Substitutions in an antibody Fv against a DUF2185 domain

The site on this DUF2185 domain-containing protein from Comamonadaceae posed a mixed chemical problem. Small and branched hydrophobic residues on its strands lay among acidic and basic side chains, so a binder had to cover a nonpolar surface while accommodating charges of both signs. All structures and binding outcomes here were computed, not measured.

Target sequence: MTWNFLQPRNLAVITTNRVVAGENEVLHVSHDEDDGGWQFLDGAAFAEADALVVGLGRMIDSDPTLAELADLPEGFVAKRRSKSDAWVRERRV

Starting Fv: VH: EVQLVESGGGLVQPGGSLRLSCAASGYTFSNYFMNWVRQAPGKGLEWMGWILTSKGLRIYADSVKGRFTFSLDTSKSTAYLQMNSLRAEDTAVYYCARRTFTVGFRYWGQGTLVTVSS VL: DIQMTQSPSSLSASVGDRVTITCKASQNIDQDIAWYQQKPGKAPKALIYSADERFSGVPYRFSGSGSGTDFTLTISSLQPEDFATYYCQQEVIEPWTFGQGTKVEIK

Co-folded model of the target and the binder:
């Protein structure tokens, strides 16, 4: 698989225990301007207790459709209704 | 250069509370995971969780969840570990250790000893 | 949780010996492993990250290798200051677990 992110595969990214468990799909992605970090979330209510950190490469390997977001700028979010729907990008309010 | 200095360790009775500090210094303006790691006497290293300095997000290992709380005072570049409902098995040297988004625990403090005993 | 098992738990060696320490992960961790050195009464010191990358200032006699579940730390020519306990740690997913340690002793 071609690696298209500027960040390395071992970049620590925030996700949820439900995403890692395969219970929920990644539907909301942010590239944060406060720390340059990435979040890969399921769009459900996010509690601190649900948070988990994994390597960016593991996220992309688990769902290759996330590779499309390699060029998502800092300060932006991408949302989709399902894994088969297109991403809609918007600047974080 | 980055330096980490833990303080606040000491003797405490079971059921008691203690607050540890991890003061960071050095000319580094970067975001990182401040980790807490403990080592019981004669034993190995146990990861306890982290606080992300940019967001204040906190993750705890199961062994300490509900009893320990991480916090920050960013104006003082200091992380805190509040320990409550202490047990004898919490006796350990407590370290703070800094992890960036891509590199392991490069910087460690010297550790502070907590002894939980009657 | 990912378990990290080190072998051996201890070893004795002489100055100048080649020393190899192994670490086995209970599941695939790619190359997301770090190695630390700890001397008695001291904090751990970072040696290797990403399986085979030395931290700045770490002597070249320290090298790491492996991918997947089997990893090694090698000291090519043991020096007096290398007698210590060595820990591996997986960094692929939390909890970021450590191996139980390998004590390297003189003689």
């Amino acid at each position: 698989m071609t690696w298209n992110f500027l960040q390395p595969r071992n970049l620590a990214v925030i996700t949820t225990n439900r995403v890692v468990a395969g219970e929920n799909e990644v539907l909301h992605v942010s590239h944060d301007e406060d720390d340059g970090g990435w979040q890969f979330l399921d769009g459900a209510a996010f509690a601190e207790a649900d948070a988990l950190v994994v390597g960016l490469g593991r996220m992309i390997d688990s769902d290759p459709t996330l590779a499309e977001l390699a060029d998502l700028p800092e300060g932006f979010v991408a949302k989709r209704r399902s894994k088969s729907d297109a991403w809609v990008r918007e600047r974080r309010v | 250069e980055v330096q980490l200095v833990e303080s606040g360790g000491g003797l405490v009775q079971p059921g008691g509370s203690l607050r540890l500090s991890c003061a960071a210094s050095g000319y580094t303006f970067s975001n990182y995971f401040m980790n807490w790691v403990r080592q019981a006497p004669g034993k190995g290293l146990e990861w306890m969780g982290w606080i992300l300095t940019s967001k204040g997000l906190r993750i705890y290992a199961d062994s300490v969840k509900g009893r320990f709380t991480f916090s920050l005072d960013t104006s003082k570049s200091t992380a805190y570990l509040q320990m409550n409902s202490l047990r004898a098995e919490d006796t350990a040297v407590y370290y703070c250790a800094r992890r960036t988004f891509t590199v392991g625990f490069r910087y460690w403090g010297q550790g502070t000893l907590v002894t939980v005993s009657s | 949780d990912i378990q990290m098992t080190q072998s051996p738990s201890s070893l004795s060696a002489s100055v100048g010996d080649r020393v190899t320490i192994t670490c086995k992960a209970s599941q695939n961790i790619d190359q997301d492993i770090a190695w630390y050195q700890q001397k008695p009464g001291k904090a751990p010191k970072a040696l290797i990250y990403s399986a085979d990358e030395r931290f700045s200032g770490v002597p070249y006699r320290f090298s790491g290798s492996g991918s997947g579940t089997d990893f090694t730390l090698t000291i090519s020519s043991l020096q007096p200051e290398d007698f210590a306990t060595y820990y591996c740690q997986q960094e692929v997913i939390e909890p970021w677990t450590f191996g139980q340690g390998t004590k390297v002793e003189i003689k």

Numbering is sequential along each chain and follows no antibody scheme. In the starting model, the heavy chain met the target's acidic D32, D34, D35 and E48 and its nonpolar L11, A12, I14, A51 and V53. The light chain reached target N10, L52 to V54, and R58. Each variant was made from the baseline, the best design so far, and compared with it.

Variant 1. The heavy L57→F variant was predicted to bind much more weakly than the baseline. In CDR-H2, the leucine had rested against target I14, E48 and A51. Phenylalanine gave no reliable model of the complex, so its contacts were unknown, but a rigid ring may have been too large for that space.

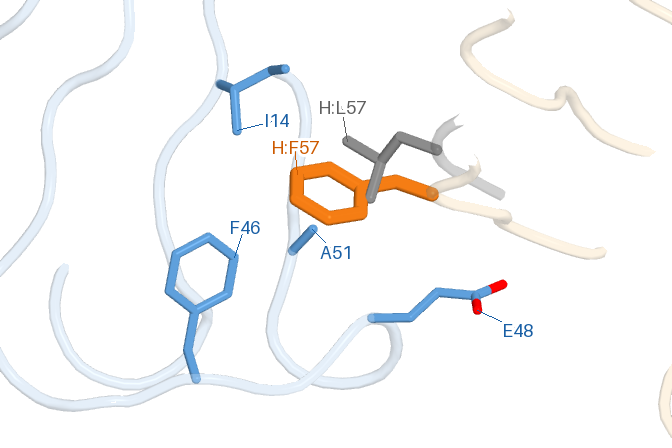
Heavy L57→F beside target I14, F46, E48 and A51, with the old side chain gray, the new one orange and target residues blue. Throughout, dashed lines are the polar contacts of just the one model drawn; the description keeps to bonds found in a majority of the models.

Variant 2. The heavy N31→Y/I59→R mutant was expected to bind far less avidly than the baseline. Heavy N31 had lain against target D35, and heavy I59 against target A51. The new complex could not be modelled with confidence. Either added bulk in CDR-H1 or a charge at a nonpolar CDR-H2 contact could have been responsible.

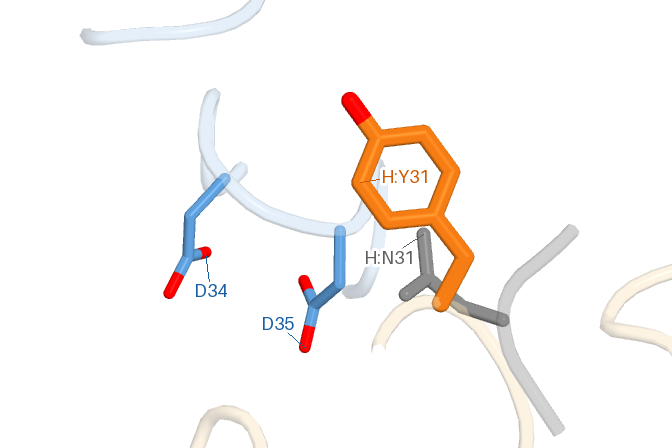
Heavy N31→Y near target D34 and D35.

Variant 3. For heavy L57→I/F101→G, predicted binding worsened sharply. Heavy F101 in CDR-H3 had covered target L11, D35 and G37 and shared a backbone hydrogen bond with target A12. Glycine removed the ring and probably loosened the loop, while isoleucine moved the branch point of the side chain facing target I14. No dependable pose emerged, and the two effects could not be separated.

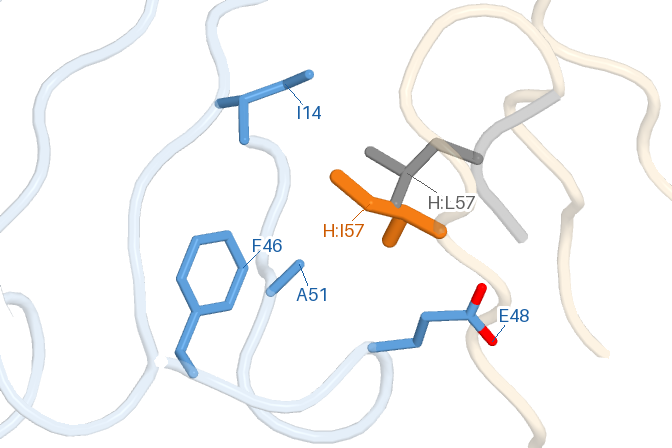
Heavy L57→I with target I14, F46, E48 and A51.

Variant 4. With light I93→W, predicted binding moved downward. The CDR-L3 isoleucine had fitted against target L52 and V54, whereas tryptophan touched target V54 and R58 and left L52. Heavy F33, K55 and R58 also lost packing against target A12, I14 and E48, respectively, suggesting that the large indole had shifted the whole Fv.

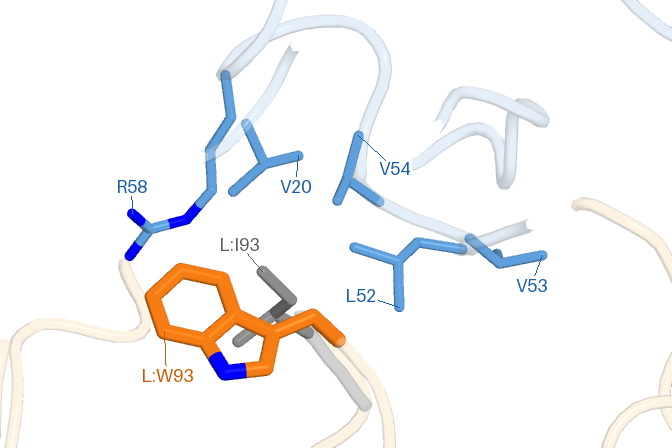
Light I93→W among target V20, L52, V53, V54 and R58.

Variant 5. For heavy G56→A, the model expected binding to fall. Both residues only grazed target E48, so the contacts did not explain the loss. Glycine may have allowed a CDR-H2 backbone turn that positioned the neighboring heavy K55 and L57.

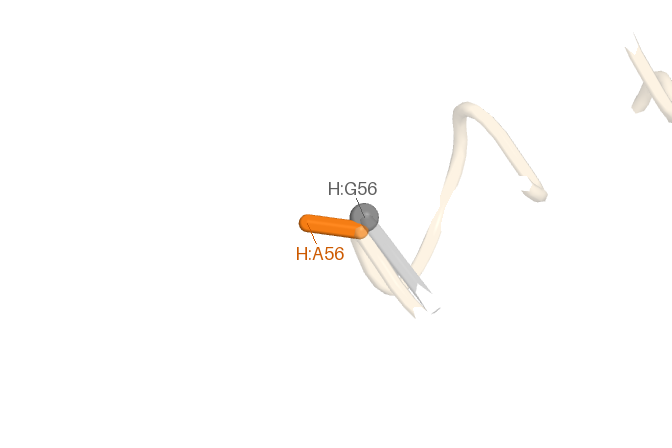
Heavy G56→A, with no target residue close enough to be drawn.

Variant 6. Put simply, heavy L52→F made the modelled Fv stick much less tightly. This CDR-H2 leucine had only brushed target I14 and D35, yet its replacement left no trustworthy pose. Sparse contact evidently did not imply spare room, and the ring may have crowded the target or its own loop.

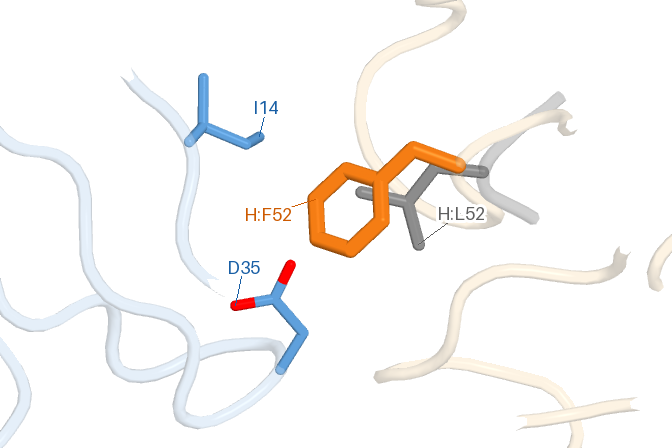
Heavy L52→F near target I14 and D35.

Variant 7. The light D30→Q variant was predicted to bind more weakly than the baseline. The CDR-L1 aspartate had formed a salt bridge with target R58, while neutral glutamine made only glancing contact with target D61. Heavy T102 also lost its hold on target P8, N10 and L11. The negative charge may therefore have helped seat both chains.

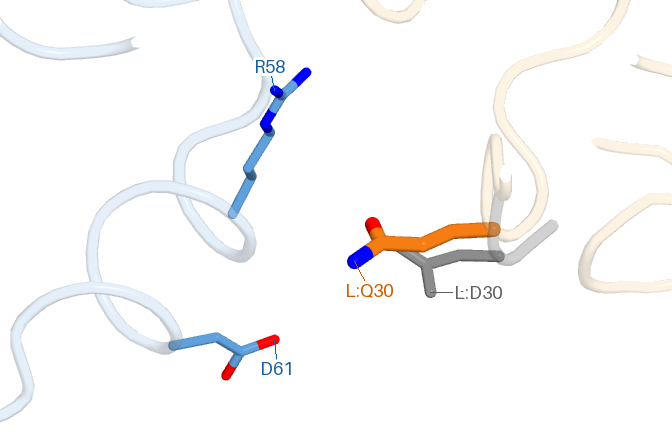
Light D30→Q with target R58 and D61.

Variant 8. The light V92→E mutant was expected to bind far more avidly than the baseline. Valine in CDR-L3 had simply leaned on target R58. Glutamate kept that packing and added a salt bridge to the arginine, and its backbone hydrogen-bonded with that of target G55. It seemed to suit both parts of arginine, with methylenes for the stem and a carboxylate for the tip. This variant became the baseline.

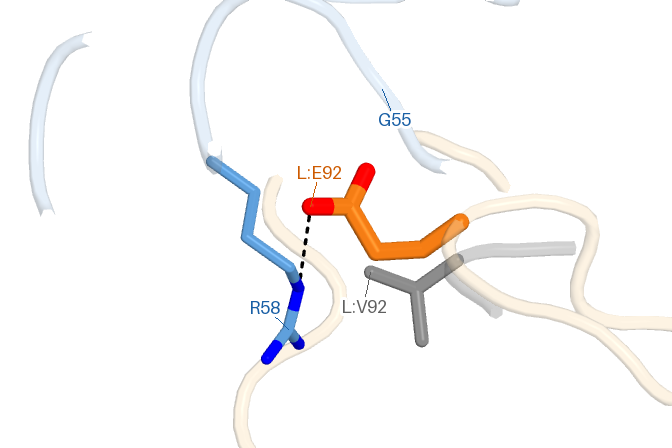
Light V92→E beside target G55 and R58.

Variant 9. For light E94→D, predicted binding improved. The glutamate had packed against target V53 and hydrogen-bonded to its backbone through both main chain and side chain. Aspartate preserved all of this and also touched target L52. Being a methylene shorter, it may have drawn CDR-L3 closer to the strand, or had less flexibility to lose on binding. The substitution was carried forward.

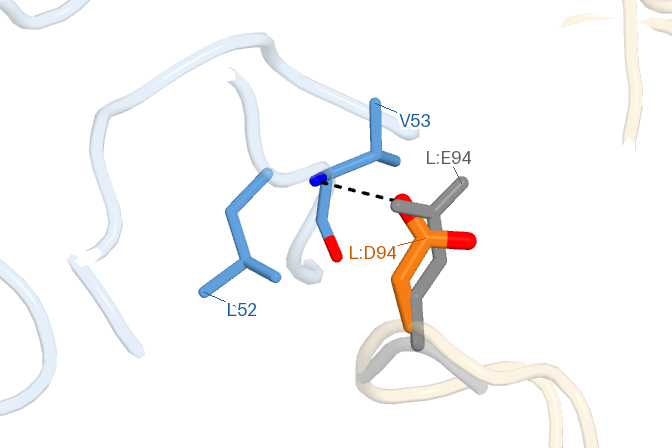
Light E94→D against target L52 and V53.

Variant 10. With heavy R99→K, predicted binding moved in neither direction. The CDR-H3 arginine had only skimmed target N10 and A12, and lysine made no lasting contact. With the charge conserved, the guanidinium group appeared dispensable. The baseline was kept.

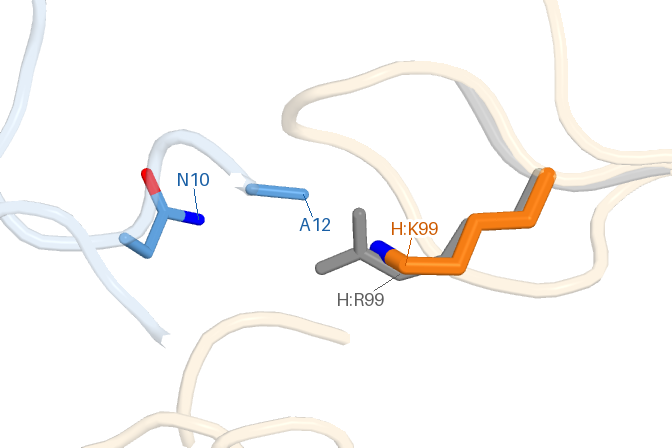
Heavy R99→K near target N10 and A12.

Variant 11. For heavy G104→P, the model expected binding to hold. Neither residue engaged the target consistently, and CDR-H3 apparently tolerated the stiffer backbone. Light I93 lost its contact with target L52 at no evident net cost. The proline was not retained.

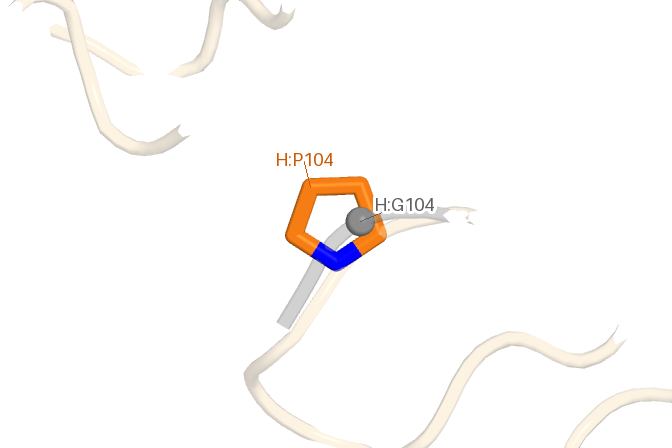
Heavy G104→P, with no target residue within drawing range.

Variant 12. Put simply, heavy K55→R made the modelled Fv stick far less tightly. Lysine had lain along target I14 and formed salt bridges with target D32, D34 and D35. Arginine kept the bridges to D32 and D35 but lost D34 and I14. Charge alone seemed insufficient, as the compact ammonium group probably fitted this acidic cluster better than a broad, flat guanidinium.

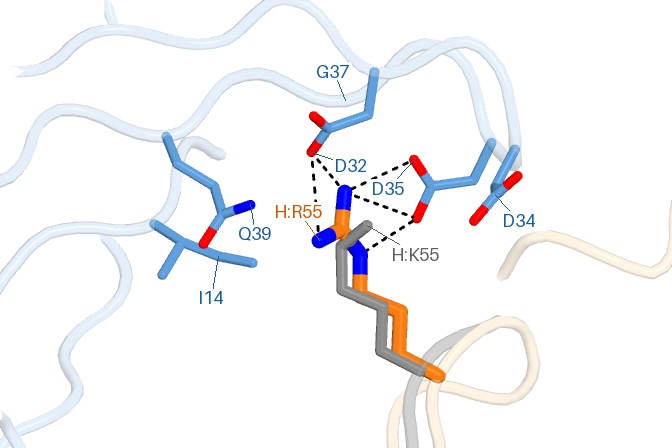
Heavy K55→R among target I14, D32, D34, D35, G37 and Q39.

Variant 13. The light I93→Y variant was predicted to bind much more weakly than the baseline. Like tryptophan, tyrosine exchanged contact with target L52 for target R58 while staying on target V54. Both rings seemed ill-shaped for this aliphatic patch. Loss of the L52 contact was unlikely to be the whole cause, since variant 11 had tolerated it.

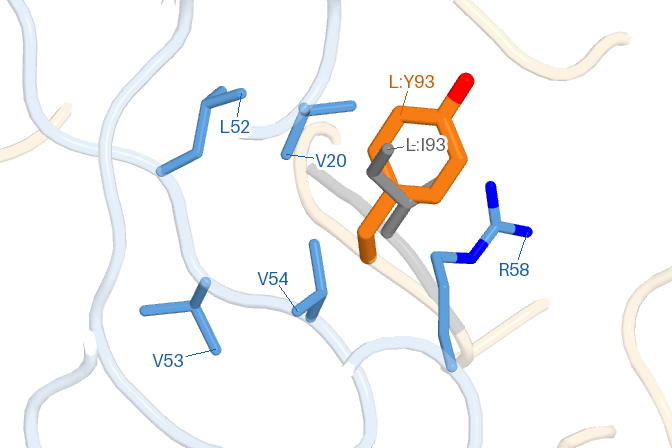
Light I93→Y among target V20, L52, V53, V54 and R58.

Variant 14. The light D32→E/E92→V mutant was expected to bind less avidly than the baseline. Light position 32 stayed against target N10 with either acid. Valine at light 92 kept the backbone bond to target G55 and the packing on target R58, but lost the salt bridge, and light D30 paired with that arginine instead. Given variant 8, the reversion was the likelier cause, although the longer CDR-L1 acid was not tested alone.

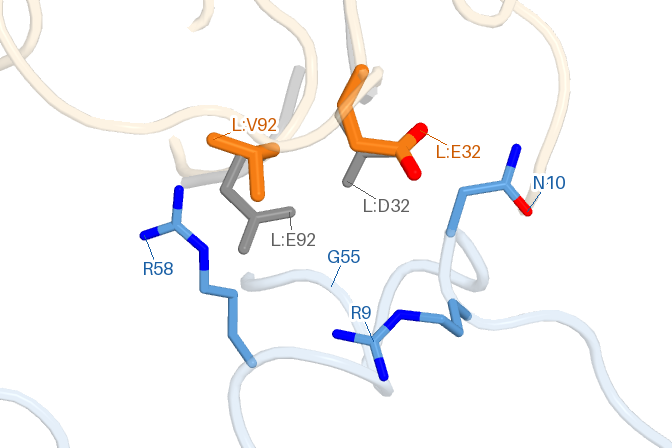
Light D32→E/E92→V with target R9, N10, G55 and R58.

Variant 15. For heavy N31→G/T100→S, predicted binding improved. Heavy N31 had packed against target D35 and hydrogen-bonded to the backbone of target D34, whereas glycine scarcely reached D35. Neither residue at heavy 100 made steady contact. The contacts thus offered no explanation, though smaller residues may have let the loops settle more easily. Both substitutions entered the baseline, with neither individually credited.

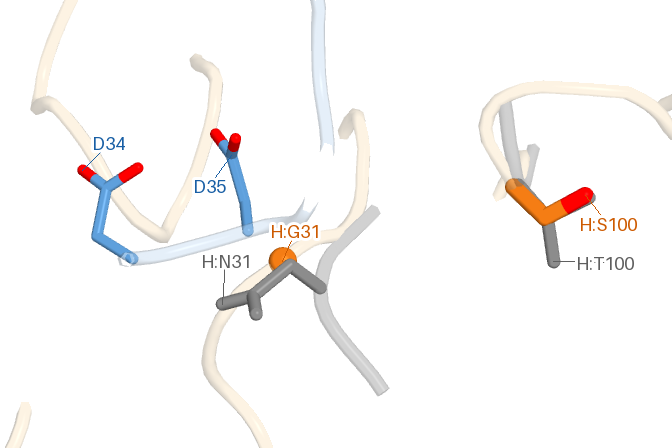
Heavy N31→G/T100→S with target D34 and D35.

Variant 16. With heavy F33→N/light S50→G, predicted binding moved steeply downward. The CDR-H1 phenylalanine had covered target A12 and V53, and the CDR-L2 serine had hydrogen-bonded to target N10. No credible pose remained. Losing the nonpolar cover, the hydroxyl or both could have accounted for this.

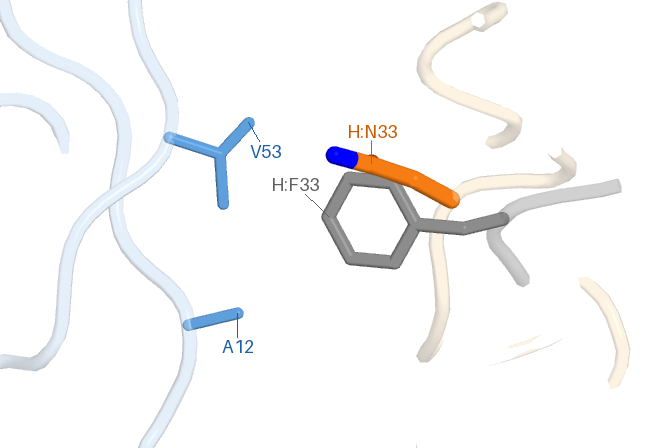
Heavy F33→N near target A12 and V53.

Variant 17. For heavy M34→I, the model expected binding to hold. This CDR-H1 position had no persistent target contact with either residue, and the hydrophobic exchange was probably absorbed within the heavy domain. The baseline stayed unchanged.

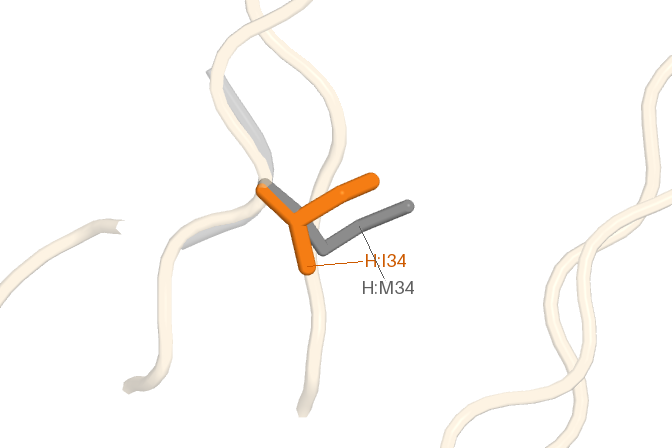
Heavy M34→I, with no target residue near enough to be shown.

The best design overall was variant 15, carrying heavy N31→G/T100→S and light V92→E/E94→D. It was predicted to bind far better than the starting Fv, with a confidently modelled interface.

Final Fv: VH: EVQLVESGGGLVQPGGSLRLSCAASGYTFSGYFMNWVRQAPGKGLEWMGWILTSKGLRIYADSVKGRFTFSLDTSKSTAYLQMNSLRAEDTAVYYCARRSFTVGFRYWGQGTLVTVSS VL: DIQMTQSPSSLSASVGDRVTITCKASQNIDQDIAWYQQKPGKAPKALIYSADERFSGVPYRFSGSGSGTDFTLTISSLQPEDFATYYCQQEEIDPWTFGQGTKVEIK

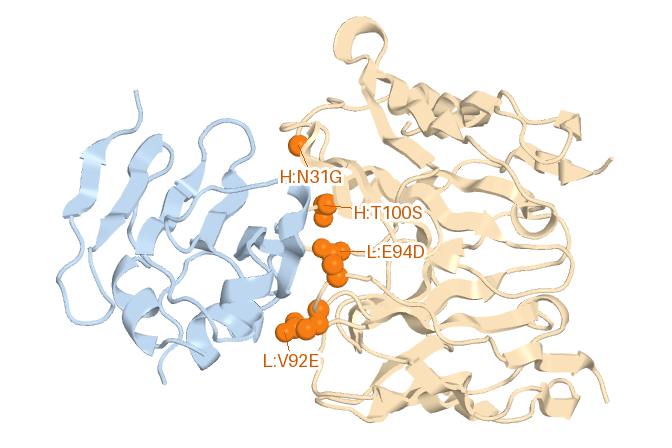
The final complex, with the target pale blue, the binder pale orange and side chains that differ from the start shown as orange spheres.

Taken together, the predictions favored closely fitted charges around a nonpolar center. The target's acidic cluster preferred lysine at heavy 55, while target R58 preferred glutamate at light 92. An acid was also favored at light 30, which paired with target R9 in the final model, and the shorter aspartate suited light 94 against the backbone of target V53. Heavy S54 and R58 supplied further polar contacts to target D35 and E48, though neither was varied.

For the nonpolar surface, the predictions favored leucine at heavy 57 and isoleucine at light 93. The best model also kept the rings of heavy F33, W50 and F101 and light W96 over target L11, A12 and V53, although none was tested alone. Glycine was preferred at heavy 56, and smaller residues at heavy 31 and 100 were favored as a pair. The changes to avoid, by these predictions, were new aromatic rings at heavy 52, heavy 57 or light 93, arginine at heavy 55, and removal of the acids facing the target's arginines.